# Side chains at the interface of a minibinder and a viral phosphatase

The target was putative tyrosine phosphatase 123R from Iridoviridae: MEPTKIVENLYLGNIQNGIRHSNYGFDKIINLTRFNNQYGIPTVWINIDDSESSDLYSHLQKVTTLIHDSIENGNKVLVHCQAGISRSATVVIAYIMRSKRYSLQDAFNFVKKKRSIIFPNAGFIKQLAQFERWLNSTNSYF

The starting design was a minibinder of 71 residues: MKLSKAEKETLALSSRIMPGLADDIEKAVEEPDDESFLKAYEEILKKYGVKDKKARKAQAKRFLKYIEKNQ

Computed backbone of the complex, before any changes:
Amino acid sequence: MEPTKIVENLYLGNIQNGIRHSNYGFDKIINLTRFNNQYGIPTVWINIDDSESSDLYSHLQKVTTLIHDSIENGNKVLVHCQAGISRSATVVIAYIMRSKRYSLQDAFNFVKKKRSIIFPNAGFIKQLAQFERWLNSTNSYF
Amino acid sequence: MKLSKAEKETLALSSRIMPGLADDIEKAVEEPDDESFLKAYEEILKKYGVKDKKARKAQAKRFLKYIEKNQ
């Protein structure tokens, strides 16, 4: 499956999109798999399972800031996990909430419309609601 | 098997963004055994757009482990 363009310079995809990153001209990768693949380009590895008990929330502030800064510098960024359904979708939804000032529901709908297969696990949805509260209470939008 | 109060509350959040999901899952947990539950859950995932069969099977198994862990 091809990587999905979410907004200019931001793509959501699977592990094969990471392995074949040169085919798409990606400049930076955020890898949310258990595998620290050596892609030969700047890569941030977040070693996390797609489990309802996994802690993705503690990464969301840093990773959304990294995406924002990378795009501002003109970098084409891939955010990927194994299938591009849950872990990486969660990170991209968090970024859309922060960058577009969308509610969780609006950010989910925006990404789902572009990549219809996304289905963040229930634990990640709870953590996105927590991130929404953090954004609202601190006004930490881009 | 049976959903805990905490699991029902977590699923209510998911149902706000995917309407009907919590009701569908509550029906699936009424299945008589794990194999029947897994098949019902995969059909739910397919309904909500998860087209890849391998991904559906993996997600269903993870969710079953999640609810069994909290029994």

The site on the target combined helices and loops. The helical part included Gln105, Phe108, Lys112, Ala122, Ile125 and Lys126. The loops supplied the hydrophobic Ile85, Ile117 and Phe119, along with an acidic edge formed by Asp50 and Glu52.

In the starting design, the binder's first helix lay against the target's helices, with binder Ile17 touching target Gln105, Phe108 and Ile125. Binder Met18, Leu21, Leu45, Tyr48 and Val50 gathered around target Phe119. From the binder's fourth helix, Arg62 formed a salt bridge with target Asp50, while Phe63 and Tyr66 rested against target Glu52.

All structures and outcomes described here are computed predictions, with no experimental measurements behind them. Each candidate carried one mutation and was compared with the running best, which at first was the starting design.

## The acidic edge and the binder loop near target Ile117

The first candidate changed Tyr66 to Asn in the binder's fourth helix, and its predicted affinity was lower. The tyrosine had lain against target Glu52, which the shorter asparagine hardly reached. Two contacts elsewhere also disappeared: a backbone hydrogen bond between binder Arg16 and target Gln105, and the packing of binder Lys51 against target Ile117. An aromatic ring can cover the carbon portion of a glutamate side chain, and losing that support may have shifted the binder as a whole. Tyr66 stayed.

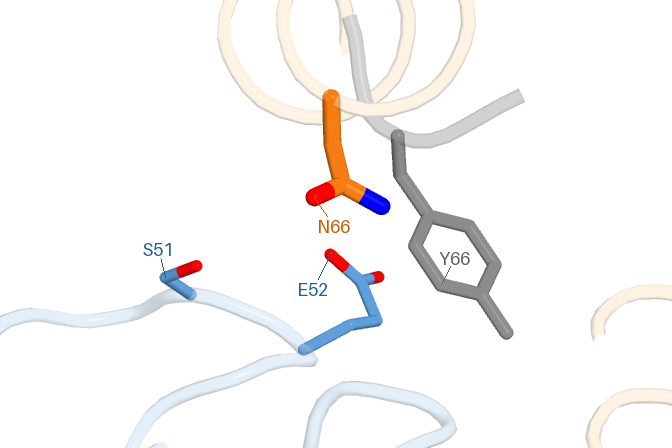
Binder Tyr66 to Asn beside target Ser51 and Glu52, with the old side chain in gray, the new one in orange and the target's residues in blue. Only one of the repeated predictions is pictured each time, with dashes for its possible hydrogen bonds; the text follows the consensus of the predictions, so the two can differ.

Mutating Lys51 to Met, in the loop after the binder's third helix, was predicted to be harmless. Lysine had leaned on target Ile117, whereas methionine found no lasting partner on the target. That contact therefore seemed to contribute little. Like every candidate that merely tied with the running best, this one was not carried forward.

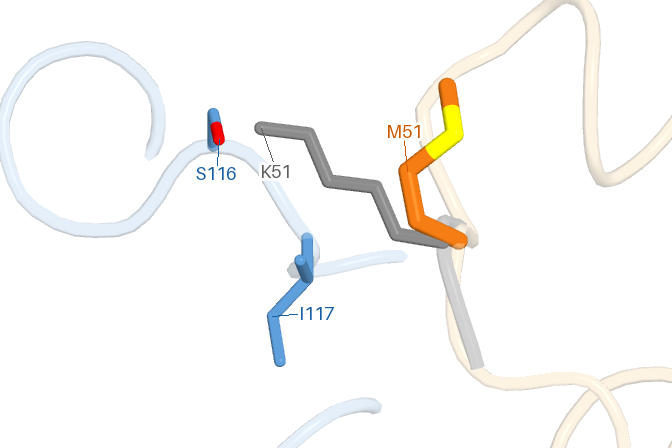
Binder Lys51 to Met, shown with target Ser116 and Ile117.

## Around the target's Ile85 and Ile117 loops

With Ala55 to Gln, in the binder's fourth helix, the design ranked about the same. Alanine had only grazed target Ile85, and the longer glutamine settled against both Ala83 and Ile85 of the target. The added contact brought no evident benefit, perhaps because placing a polar amide against nonpolar groups costs some of its favorable interactions with water.

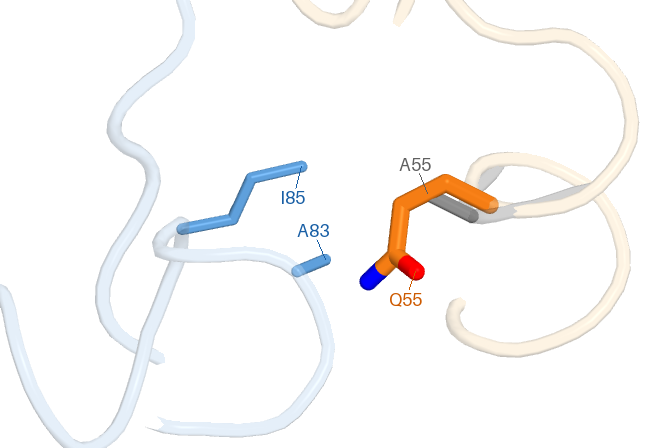
Binder Ala55 to Gln, near target Ala83 and Ile85.

One turn along the same helix, Gln59 to Met was predicted to improve binding greatly. Glutamine had made only glancing contact with target Asp50, Ile85 and Phe119, while methionine packed against Ile85 and Phe119. Elsewhere, binder Arg16 gained a salt bridge with target Glu132, and binder Ile17 reached target Leu104.

Methionine is similar to glutamine in length but ends in a nonpolar thioether. The likely explanation was that it could fit between two hydrophobic target residues without burying a group that needed hydrogen bonds. This candidate became the running best, and all later candidates carried Met59.

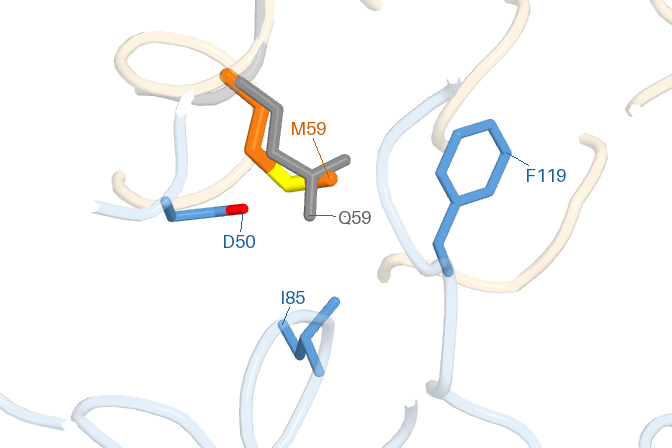
Binder Gln59 to Met among target Asp50, Ile85 and Phe119.

Back in the binder's loop, Lys51 to Ile left predicted affinity essentially unchanged. Isoleucine lay against target Ile117 just as lysine had, so a fully hydrophobic side chain seemed to offer no advantage over the carbon chain of lysine. The new contacts from binder Arg16 to target Glu132 and from binder Ile17 to target Leu104 were both absent, which suggested that they had not been the main source of the gain from Met59. Lys51 was retained.

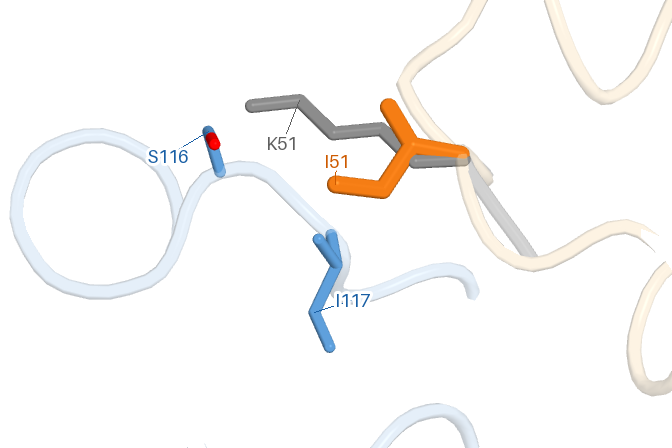
Binder Lys51 to Ile, alongside target Ser116 and Ile117.

## The target's helical face and its Ala83 region

Replacing Ile17 with Lys in the binder's first helix made the design rank far lower. Isoleucine had nestled among target Leu104, Gln105, Phe108 and Ile125, with a backbone hydrogen bond to Gln105. The lysine variant could not be placed reliably on the target, so its contacts were unknown. A reasonable inference was that this largely hydrophobic patch could not accommodate a charge, which is costly to remove from water without an opposite charge nearby.

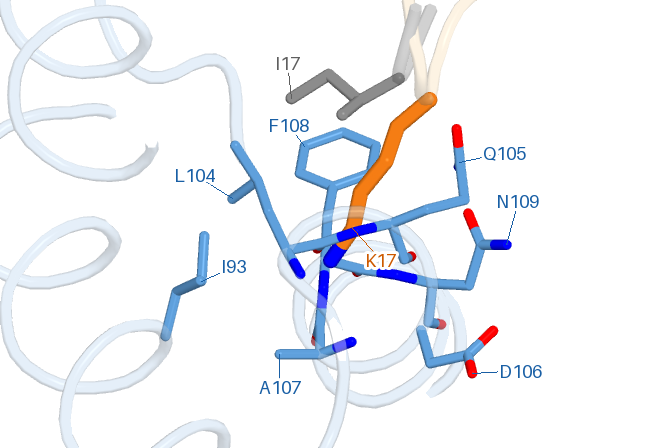
Binder Ile17 to Lys, laid onto the earlier design's pose, with target residues including Leu104, Gln105, Phe108 and Asn109.

Ala55 to Val, in the binder's fourth helix, was predicted to be neutral. Where alanine had brushed target Ile85, valine made contact with target Ala83. Both a polar and a nonpolar replacement had now added contact here without moving the ranking, so polarity alone was unlikely to explain the glutamine result. Position 55 more probably lay at a tolerant rim of the interface, and it remained alanine.

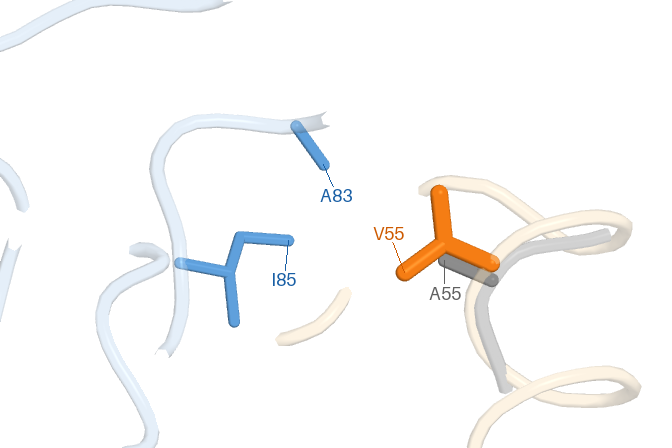
Binder Ala55 to Val, with target Ala83 and Ile85.

## Target Phe119 and the helix that follows it

Predicted affinity was far lower after the mutation of Leu45 to Lys in the binder's third helix. Leucine had been one of the side chains enclosing target Phe119, and with lysine no dependable model of the complex emerged. Leucine suits the nonpolar surface of a phenyl ring, and introducing a charge probably disrupted the hydrophobic cluster around it.

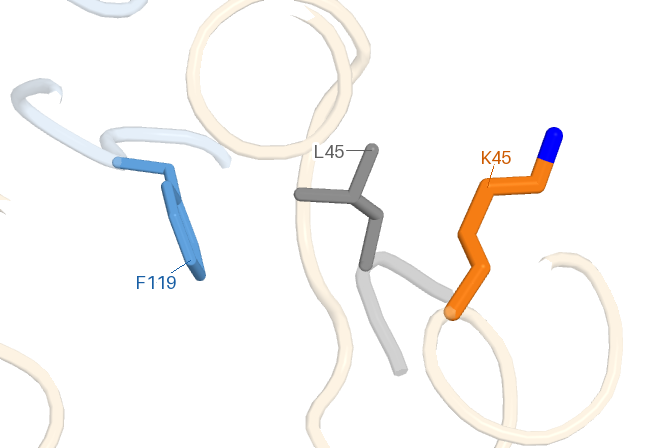
Binder Leu45 to Lys, superimposed on the earlier design's pose beside target Phe119.

In the same helix, Tyr48 to Ala was predicted to be very harmful. Tyrosine had packed against target Phe119 and made a backbone hydrogen bond to target Lys112, and alanine kept both interactions. The contacts thus did not explain the loss. One possibility was that the large ring enclosed Phe119 more fully, or braced neighboring binder residues, in a way that a methyl group could not.

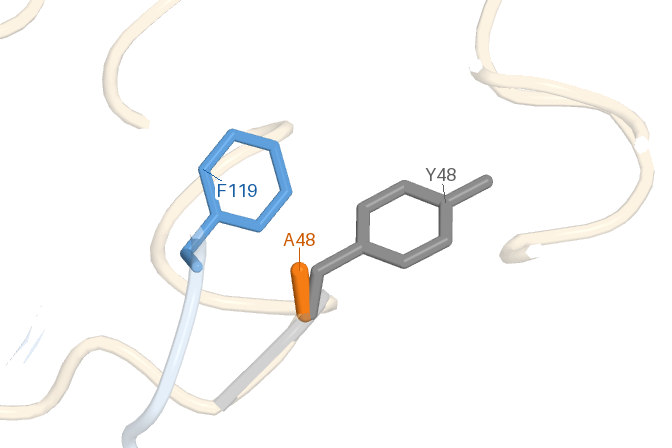
Binder Tyr48 to Ala, next to target Phe119.

The candidate carrying Leu13 to Gly, in the binder's first helix, ranked level with the running best. Leucine had rested on target Lys126 and Ala129, whereas glycine made only faint contact with target Ile125. The salt bridge from binder Arg16 to target Glu132 and the contact from binder Ile17 to target Leu104 were lost as well. Since an entire side chain could be removed at no clear cost, its packing appeared to be peripheral. The running best kept Leu13.

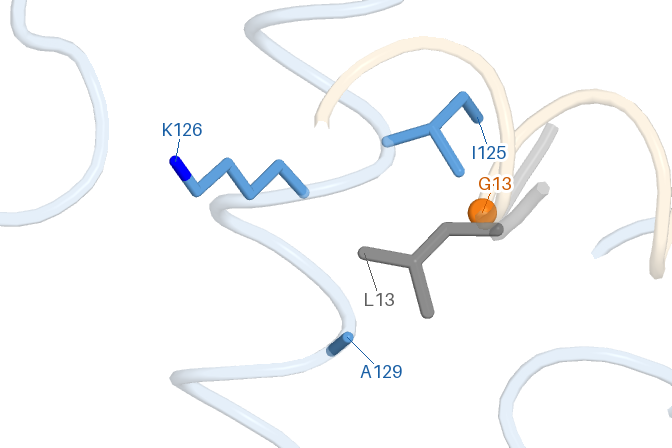
Binder Leu13 to Gly, facing target Ile125, Lys126 and Ala129.

Tyr41 to Lys, in the binder's third helix, was predicted to impair binding severely. The tyrosine had scarcely touched target Phe119, yet the variant had no trustworthy bound arrangement. So little direct contact could hardly account for the result. Tyr41 may have supported the binder's own fold, or the lysine may have brought a charge too close to the cluster around Phe119.

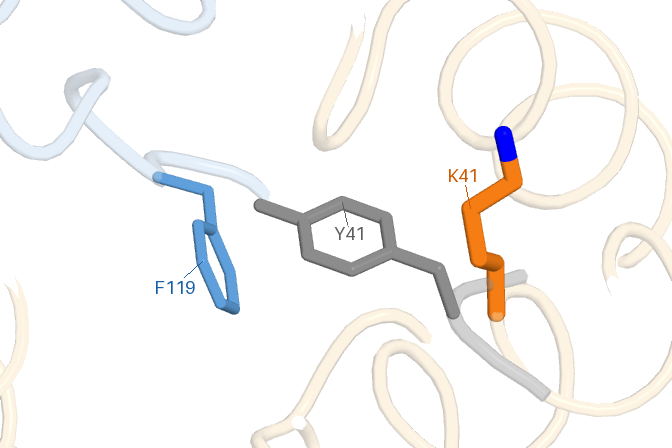
Binder Tyr41 to Lys, placed on the earlier design's pose near target Phe119.

A turn further along that helix, Leu45 to Gly ranked lower. The packing of leucine against target Phe119 dwindled to a marginal contact, and binder Met59 lost its hold on target Ile85. Binder Thr10 gained contact with target Lys126, which did not make up the difference. Glycine probably left a cavity and may also have loosened the helix. The penalty was smaller than with lysine, consistent with a position that needed nonpolar bulk and tolerated a gap better than a charge.

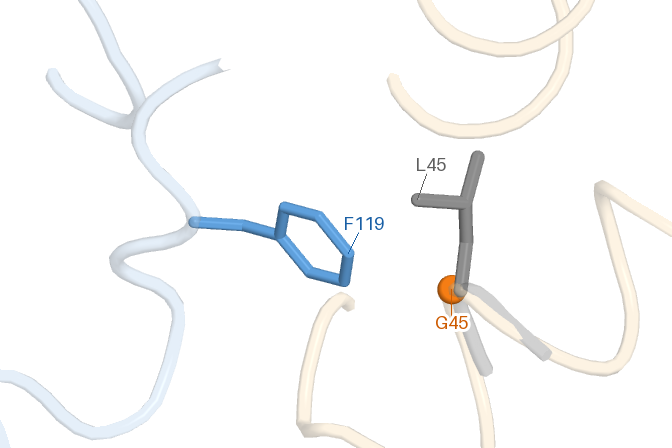
Binder Leu45 to Gly, shown with target Phe119.

## The binder's first and fourth helices

Changing Ile17 to Leu in the binder's first helix gave higher predicted affinity. Leucine touched the same target residues as isoleucine: Leu104, Gln105, Phe108 and Ile125. The backbone hydrogen bond to Gln105 was gone, as was the salt bridge between binder Arg16 and target Glu132, so the contacts offered no direct explanation for the gain.

Leucine branches one carbon further from the backbone than isoleucine and is generally more comfortable in a helix. It may have fitted the patch more closely or steadied the helix while preserving the nonpolar character that lysine lacked. This candidate, with both Leu17 and Met59, became the running best.

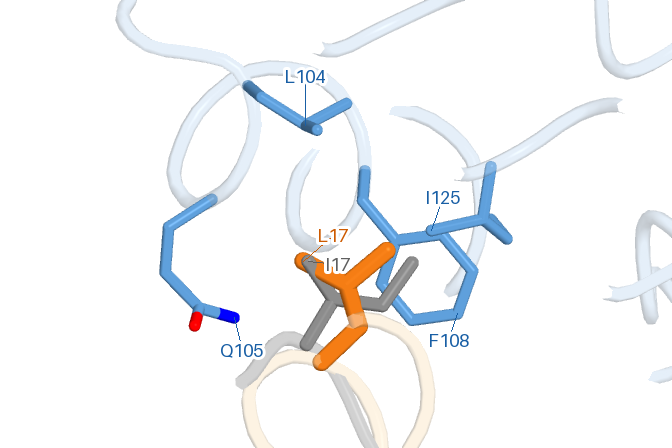
Binder Ile17 to Leu among target Leu104, Gln105, Phe108 and Ile125.

In the binder's fourth helix, Phe63 to Leu ranked far lower. In the running best, phenylalanine only skimmed target Glu52, and leucine did the same, leaving the drop unexplained by target contacts. The aromatic ring may have filled space within the binder and helped position the helix bearing Met59 and Arg62. Hydrophobic character alone did not appear sufficient here, and Phe63 stayed.

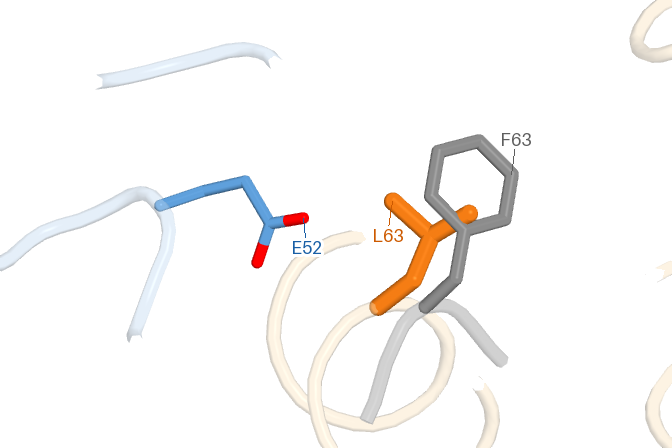
Binder Phe63 to Leu, near target Glu52.

Arg16 to Lys, in the binder's first helix, made no appreciable difference to predicted binding. Both residues had only slight contact with target Gln105. The salt bridge to target Glu132 was already absent from the running best, so this exchange of one positive side chain for another probably had little to disturb. Arginine was kept.

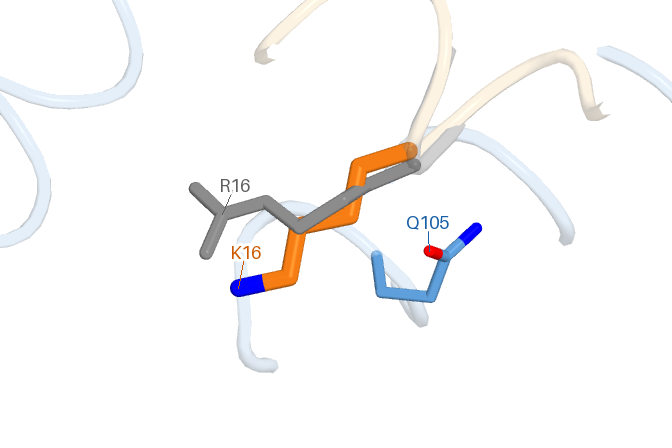
Binder Arg16 to Lys, beside target Gln105.

Leu13 to His, in the same helix, was predicted to be harmless. Leucine in this background contacted target Lys126, while histidine spread across target Ile125, Lys126 and Ala129, and binder Thr10 also reached Lys126. Neither removing contact with glycine nor extending it with histidine had changed the ranking, which supported the view that position 13 contributed little. The mutation was not adopted.

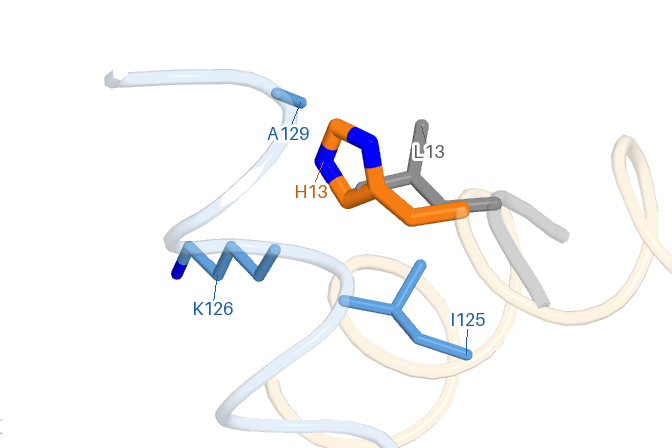
Binder Leu13 to His, with target Ile125, Lys126 and Ala129.

## The whole interface

The best design overall combined Gln59 to Met with Ile17 to Leu. It ranked far higher than the starting design, and its interface was predicted with confidence.

Its sequence was: MKLSKAEKETLALSSRLMPGLADDIEKAVEEPDDESFLKAYEEILKKYGVKDKKARKAMAKRFLKYIEKNQ

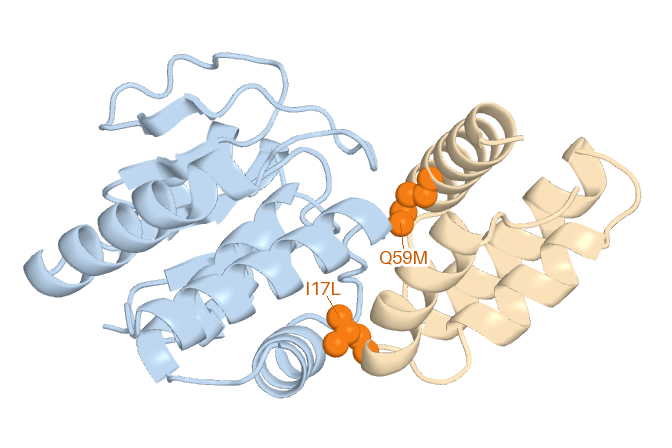
The whole final complex, with the target in pale blue, the binder in pale orange and the changed side chains, Leu17 and Met59, as orange spheres.

The predictions favored a binder that covered two hydrophobic areas of the target with well-fitted nonpolar side chains. Target Phe119 was surrounded by binder Met18, Leu21, Leu45, Tyr48, Val50 and Met59. Among those tested, position 45 favored the bulk of leucine, position 48 favored tyrosine over alanine, and position 59 favored a methionine that also reached target Ile85. On the second area, formed by target Leu104, Gln105, Phe108 and Ile125, binder position 17 favored an aliphatic residue, with leucine ahead of isoleucine.

The predictions also favored keeping the binder's aromatic residues: Tyr66 against target Glu52, and Tyr41 and Phe63 despite their slight contact with the target. Binder Arg62 retained its salt bridge with target Asp50, although no mutation tested its importance. Binder positions 13, 16, 51 and 55 tolerated the replacements tried, and added contact at 13 or 55 brought no predicted gain. The changes to avoid, according to the predictions, were lysine at binder positions 17, 41 or 45, and the smaller side chains tried at 45, 48, 63 and 66.